Side-chain swaps in an antibody Fv modelled against a DUF559 protein

The target was a DUF559 domain-containing protein from Sphingomonadaceae.

Target sequence: MPTIRPTNPHARTLRREATDAERALWARVRNRQVDGHKIRFQATLGPYVVDFLCAGKGLAIELDGSQHGEEADRTRTAWLEGQGYRVVRFSNVDVLQNLDGVLEAIRHQLAALPDVHDSPSPNPLPQAGEGF

Starting Fv, numbered sequentially along each chain: VH: EVQLVQSGAEVKKPGSSVKVSCKASGGNFDRSAFSWVRQAPGQGLEWMGVINAVAGDTNYAQKFQGRVTITADESTSTAYMELSSLRSEDTAVYYCARIEIVDYRYLPAYWGQGTLVTVSS VL: NFMLTQPHSVSESPGKTVTISCTRSSGSIGRGAVQWYQQRPGSAPTTVIYENSKRPSGVPDRFSGSIDSSSNSASLTISGLKTEDEADYYCQSNDVNLDVEVFGGGTKLTVL

All structures and changes in binding were computational predictions, and none was checked by experiment.

The first candidate carried VL V96M in CDR-L3, where valine rested against target T44 and L45. The swap was predicted to be deleterious. No reliable binding pose emerged, so a poor fit of the longer methionine against this strand could only be conjectured.

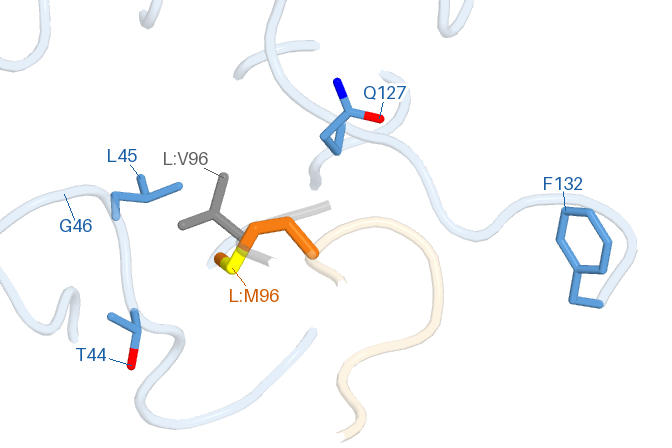
VL V96M near target T44, L45 and G46, with the old side chain gray, the new one orange and target residues blue. Dashes in these pictures mark polar contacts in a single prediction; the discussion ignores those that don't recur across predictions.

VH D103Y replaced a CDR-H3 aspartate that lay against target H68. It was computed to be unfavorable. The complex was too uncertain to show whether the lost charge or the added ring was responsible.

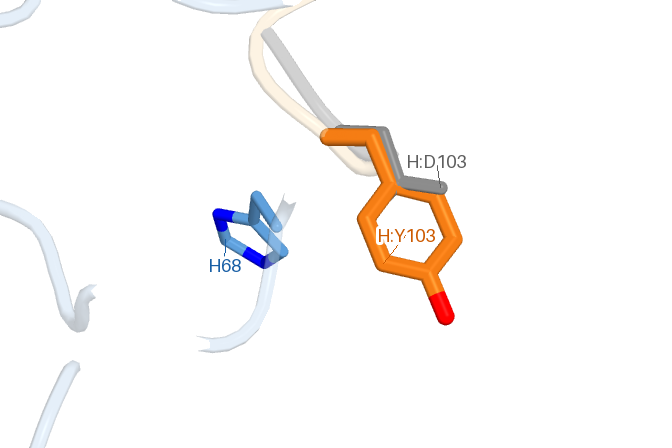
VH D103Y beside target H68.

In CDR-H2, VH N52D altered an asparagine that contacted target F41 and hydrogen-bonded to Q42. This swap was predicted to be deleterious and gave no dependable pose. Aspartate is similar in size but lacks the amide's hydrogen-bond donor, suggesting that the site needed a donor or tolerated negative charge poorly.

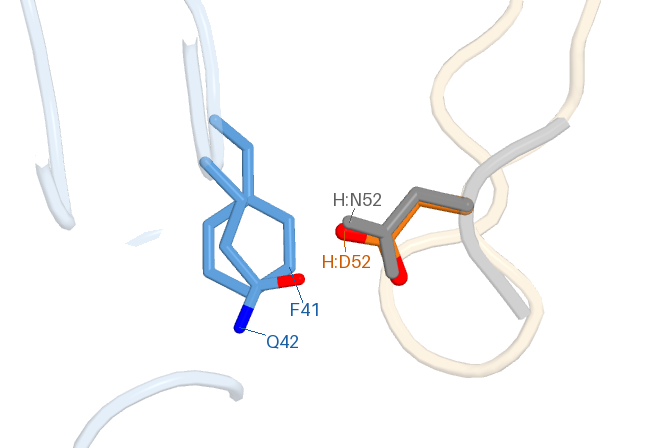
VH N52D laid onto the template's pose, with target F41 and Q42.

VH Y104K changed a CDR-H3 tyrosine that paired backbone to backbone with target V49, hydrogen-bonded to the L63 backbone and leaned on H68 and R76. The swap was computed to be strongly favorable, and this candidate became the template, the design on which further swaps were made. Lysine kept the V49, L63 and R76 contacts, gave up H68 and formed salt bridges with target D51 and E62. The Fv shifted, bringing VL E51 against target P47 and drawing VH I101 off target Q42. The gain probably came from placing a long, positively charged side chain beside two acids.

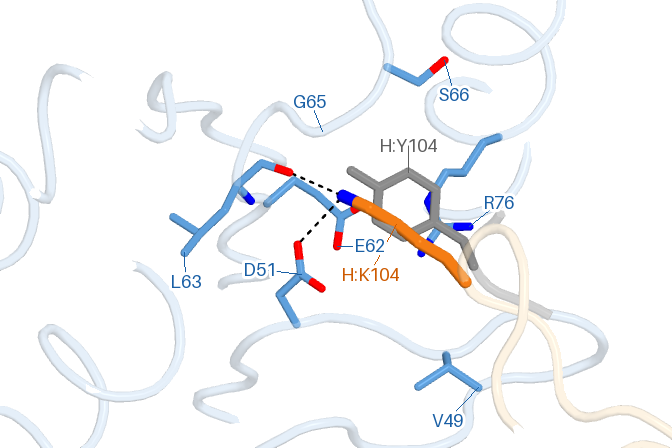
VH Y104K among target V49, D51, E62, L63 and R76.

VH V54L lengthened a CDR-H2 valine that touched target F41 and made a backbone hydrogen bond to R23. The prediction was neutral, and the template was retained. Leucine lay against target T19, R23 and F41 without that bond. Contacts gained elsewhere, including a salt bridge from VL D99 to target R40, brought no evident net benefit.

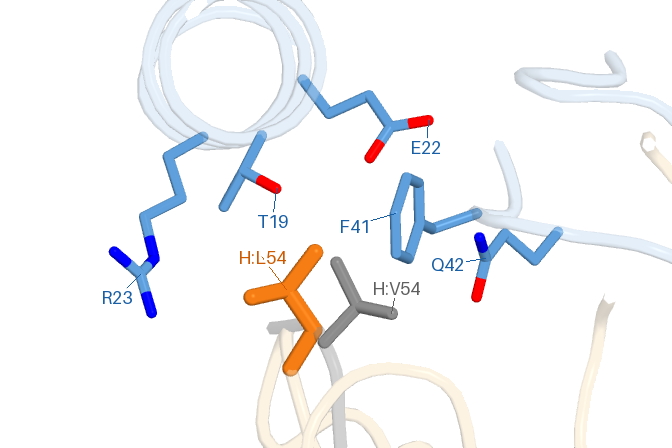
VH V54L with target T19, R23 and F41.

The next candidate combined VH V54Y, at that same site by target R23 and F41, with VL D99R, at a CDR-L3 aspartate resting on target R40. Together they were predicted to be strongly deleterious, and the Fv could not be placed with confidence. Repulsion between the arginines and crowding by the tyrosine were both plausible, but their effects could not be separated.

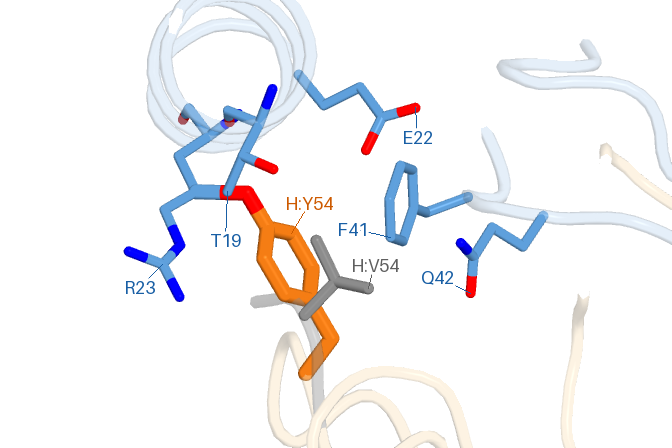
VH V54Y near target T19, R23 and F41.

VH N52K returned to the asparagine that contacted target F41 and Q42. Predicted to be beneficial, it joined VH Y104K in the template. Lysine stayed against F41 and hydrogen-bonded to the backbones of both target residues. Meanwhile VH I101 regained target Q42, and VH K104 lay less closely against target D51 while keeping its salt bridge. Taken with the aspartate result, this suggested that the target loop's carbonyl oxygens favored a positively charged donor.

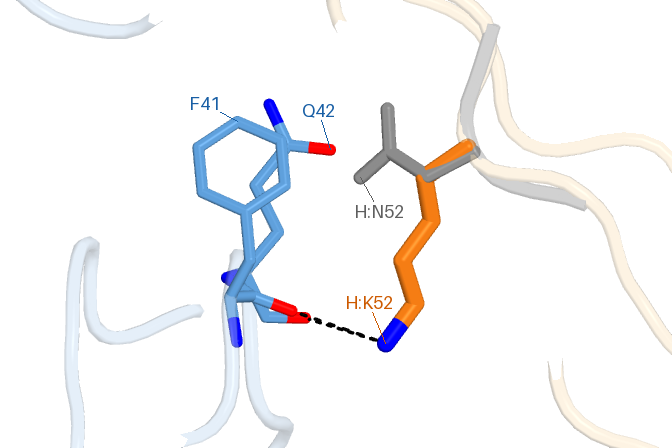
VH N52K beside target F41 and Q42.

In CDR-L1, VL G32Y replaced a glycine that only grazed target G46. The swap was computed to be neutral and was not kept. Tyrosine reached target L45, and VL R31 bonded to the target Q83 backbone, but VH K52 lost its bond to target Q42. These changes may have cancelled out.

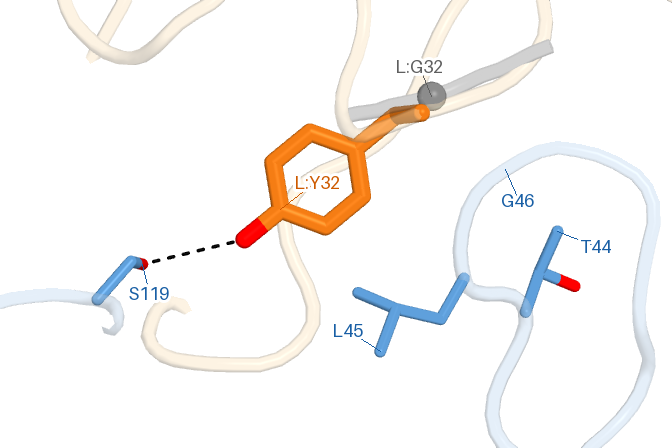
VL G32Y with target T44, L45 and G46.

VL G32P put proline at the same lightly engaged position by target G46. The computed effect was unfavorable. Proline met target T44 and the binding pose moved, perhaps because its rigid ring constrained a loop that approached the target through its backbone.

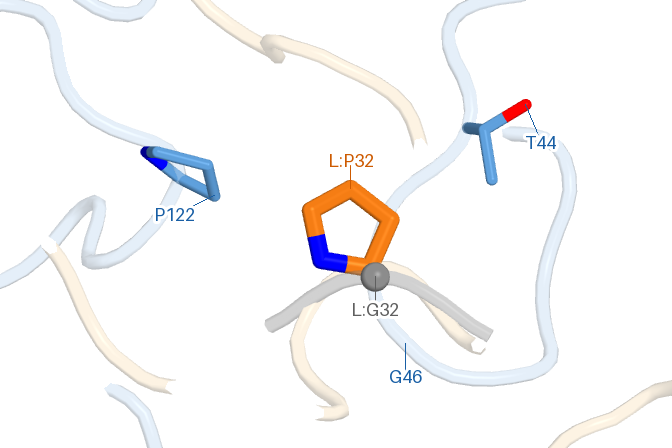
VL G32P with target T44, G46 and P122.

VL D99W exchanged the aspartate lying against target R40 for a large aromatic residue. It was predicted to be strongly deleterious. The Fv was displaced, and tryptophan only brushed target R40, F41 and Q42. A small acid apparently suited the neighborhood of this arginine much better than a bulky, uncharged ring.

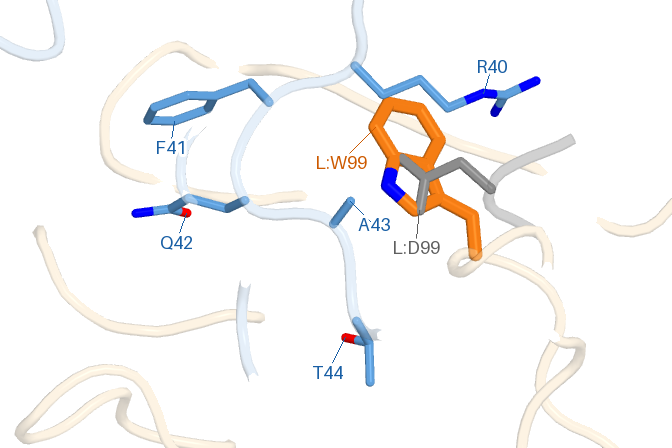
VL D99W near target R40, F41 and Q42.

Another candidate paired VH D57T, at a CDR-H2 contact with target W26, and VH D103I, at a residue that now scarcely reached target R76. The pair was computed to be strongly unfavorable. Threonine touched target W26 and F41, isoleucine skimmed H68, and VH K104 gained bonds to target D64 and R76. These contacts did not explain the decline, and neither swap could be blamed individually.

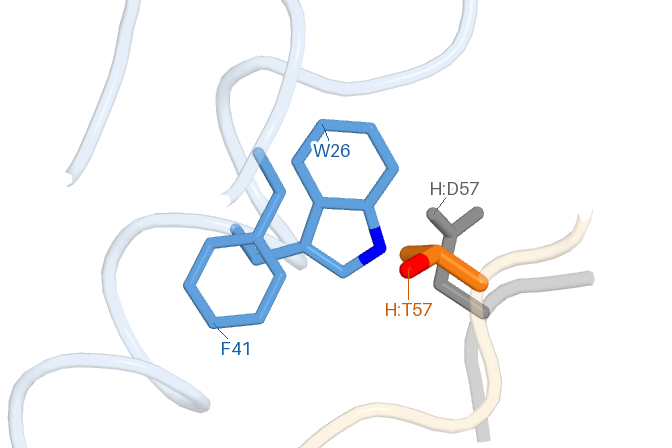
VH D57T beside target W26 and F41.

VH A55I enlarged a CDR-H2 alanine seated on target W26 and F41, while VL G30L replaced a CDR-L1 glycine at the fringe of target G46 and W79. This candidate was predicted to be neutral and was set aside. Isoleucine added contact with target R23, whereas leucine found no consistent partner. VH K104 gained a backbone bond to target R76 and VH K52 lost its bond to target Q42, so gains and losses may have balanced.

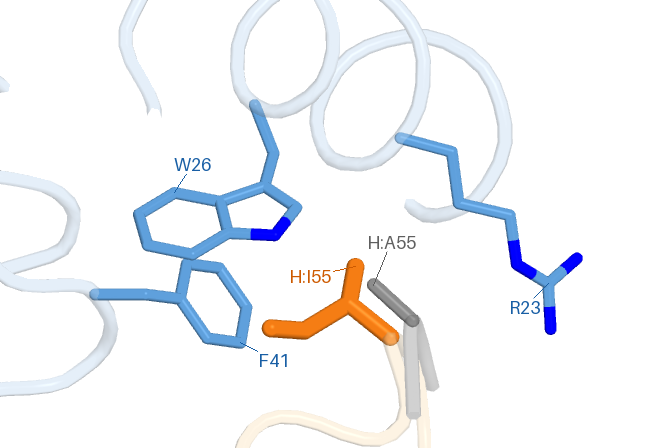
VH A55I with target R23, W26 and F41.

In CDR-H3, VH R105Y replaced an arginine lying along target Y48. The swap was computed to be unfavorable. Tyrosine kept Y48 and added target H68, and its neighbors also gained contacts, so packing offered no explanation. The loss of positive charge may have mattered.

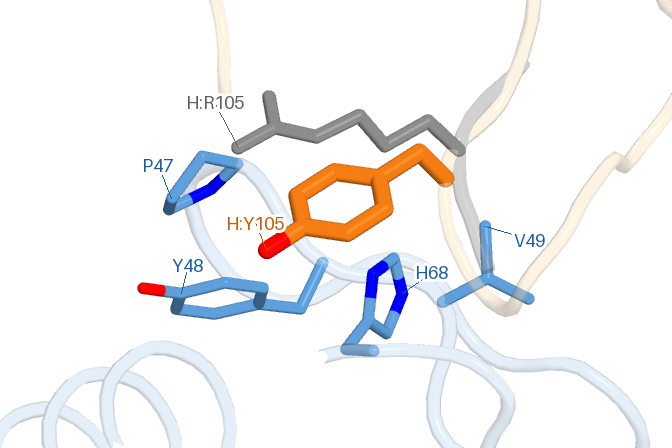
VH R105Y near target Y48 and H68.

VH K104T shortened the lysine that formed a salt bridge with target D51, bonded to the V49 and L63 backbones and lay close to the like-charged R76. The predicted effect was strongly deleterious. In an altered pose, threonine kept the V49 pairing and hydrogen-bonded to R76, but lost D51 and L63. Reaching the acidic site evidently counted for more than relieving any repulsion from R76.

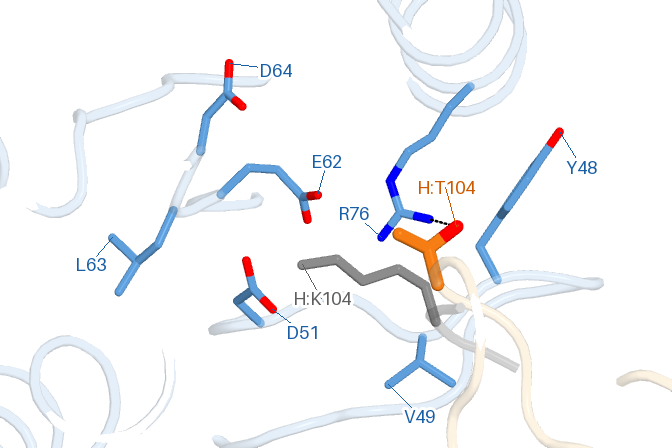
VH K104T among target V49, D51, E62, L63 and R76.

VH I101M changed a CDR-H3 isoleucine in contact with target Q42 and V49. It was computed to be neutral, leaving the template unchanged. Methionine held only V49, VH K52 lost its bond to target Q42, and VH K104 gained a salt bridge with target D64. Either hydrophobic side chain seemed adequate here.

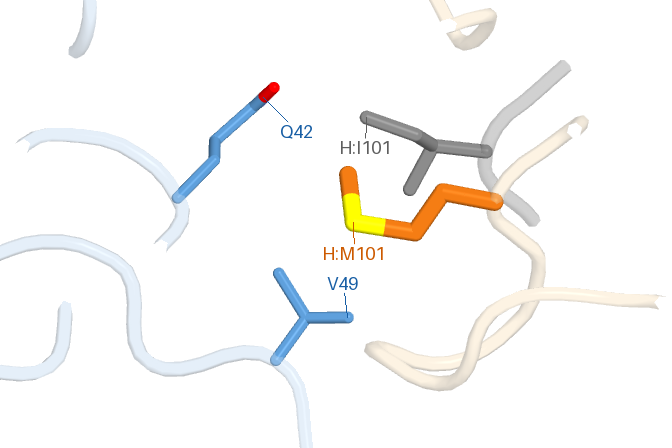
VH I101M beside target Q42 and V49.

VL A33D, at a CDR-L1 alanine in slight contact with target G46, was combined with VL D99E, at the aspartate against target R40. The combination was predicted to be deleterious. The new aspartate settled against G46 and glutamate retained R40, leaving the cause unclear. Either a charge near the target backbone or the longer acid could have carried a cost.

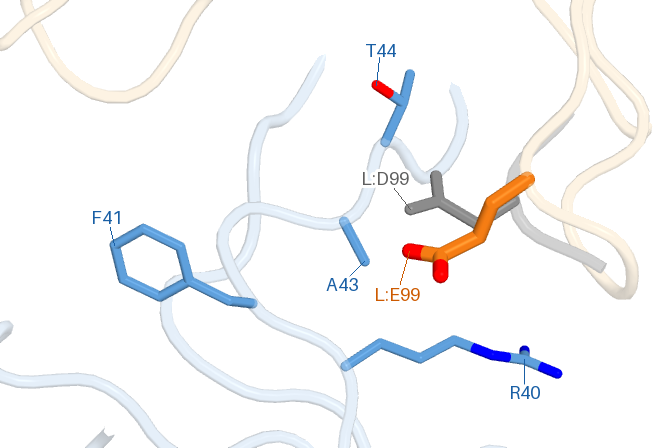
VL D99E near target R40 and F41.

VH V54L and VH A55V together enlarged adjacent CDR-H2 residues, the valine by target R23 and F41 and the alanine on target W26 and F41. The pair was computed to be favorable and entered the template. Leucine contacted target T19, E22, R23 and F41, while the new valine touched R23, W26 and F41 and made a backbone hydrogen bond to W26. Nearby, VH D57 gained a salt bridge with target R40 and a bond to the F41 backbone, and VH T58 made a backbone bond to R40 as VL N97 lost one. Fuller packing between the target's helix and loop probably seated CDR-H2 better. Because VH V54L had been neutral on an earlier template and VH A55V was never tried alone, the credit belonged to the pair.

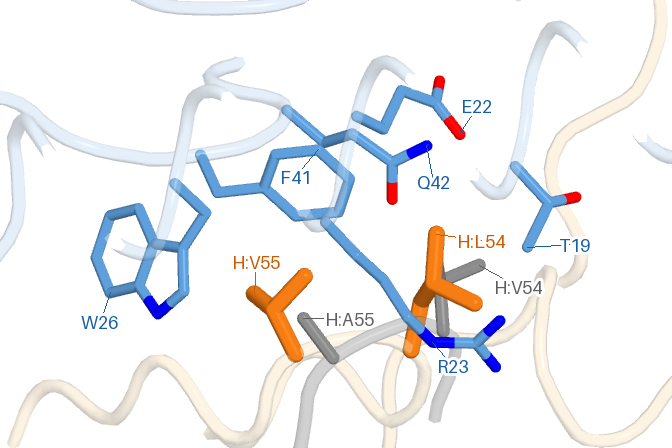
VH V54L and VH A55V with target T19, E22, R23, W26 and F41.

This candidate was the best overall. It carried VH N52K, V54L, A55V and Y104K with an unchanged VL, a set predicted to be strongly beneficial relative to the start, and its interface was modelled with confidence.

Final Fv: VH: EVQLVQSGAEVKKPGSSVKVSCKASGGNFDRSAFSWVRQAPGQGLEWMGVIKALVGDTNYAQKFQGRVTITADESTSTAYMELSSLRSEDTAVYYCARIEIVDKRYLPAYWGQGTLVTVSS VL: NFMLTQPHSVSESPGKTVTISCTRSSGSIGRGAVQWYQQRPGSAPTTVIYENSKRPSGVPDRFSGSIDSSSNSASLTISGLKTEDEADYYCQSNDVNLDVEVFGGGTKLTVL

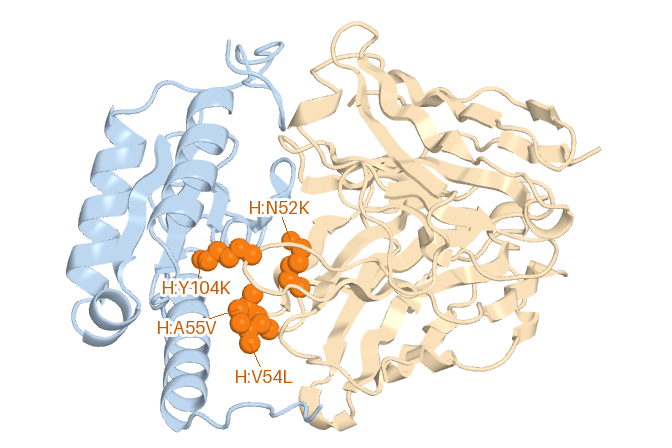
The final complex, with the target pale blue, the Fv pale orange and side chains that differ from the start as orange spheres.

Overall, the predictions favored a long, positively charged side chain at VH 104, reaching target D51 and E62 while its backbone paired with V49, and a positively charged donor at VH 52 for the target F41 and Q42 backbone. They favored moderately sized aliphatic residues at VH 54 and 55 together, against the target's T19 to W26 helical face and F41. Around these, the preferred design kept aspartates at VH 57 and VL 99 beside target R40, a hydrophobic residue at VH 101 on target V49 and arginine at VH 105 on target Y48. It also retained salt bridges from VH D30 and R31 to target R23 and E22, respectively, and CDR-L1 backbone bonds to target G46. The predictions argued against aspartate at VH 52, threonine or tyrosine at VH 104, tyrosine at VH 103 or 105, proline at VL 32, methionine at VL 96 and tryptophan at VL 99. Extra contacts alone did not reliably improve predicted binding.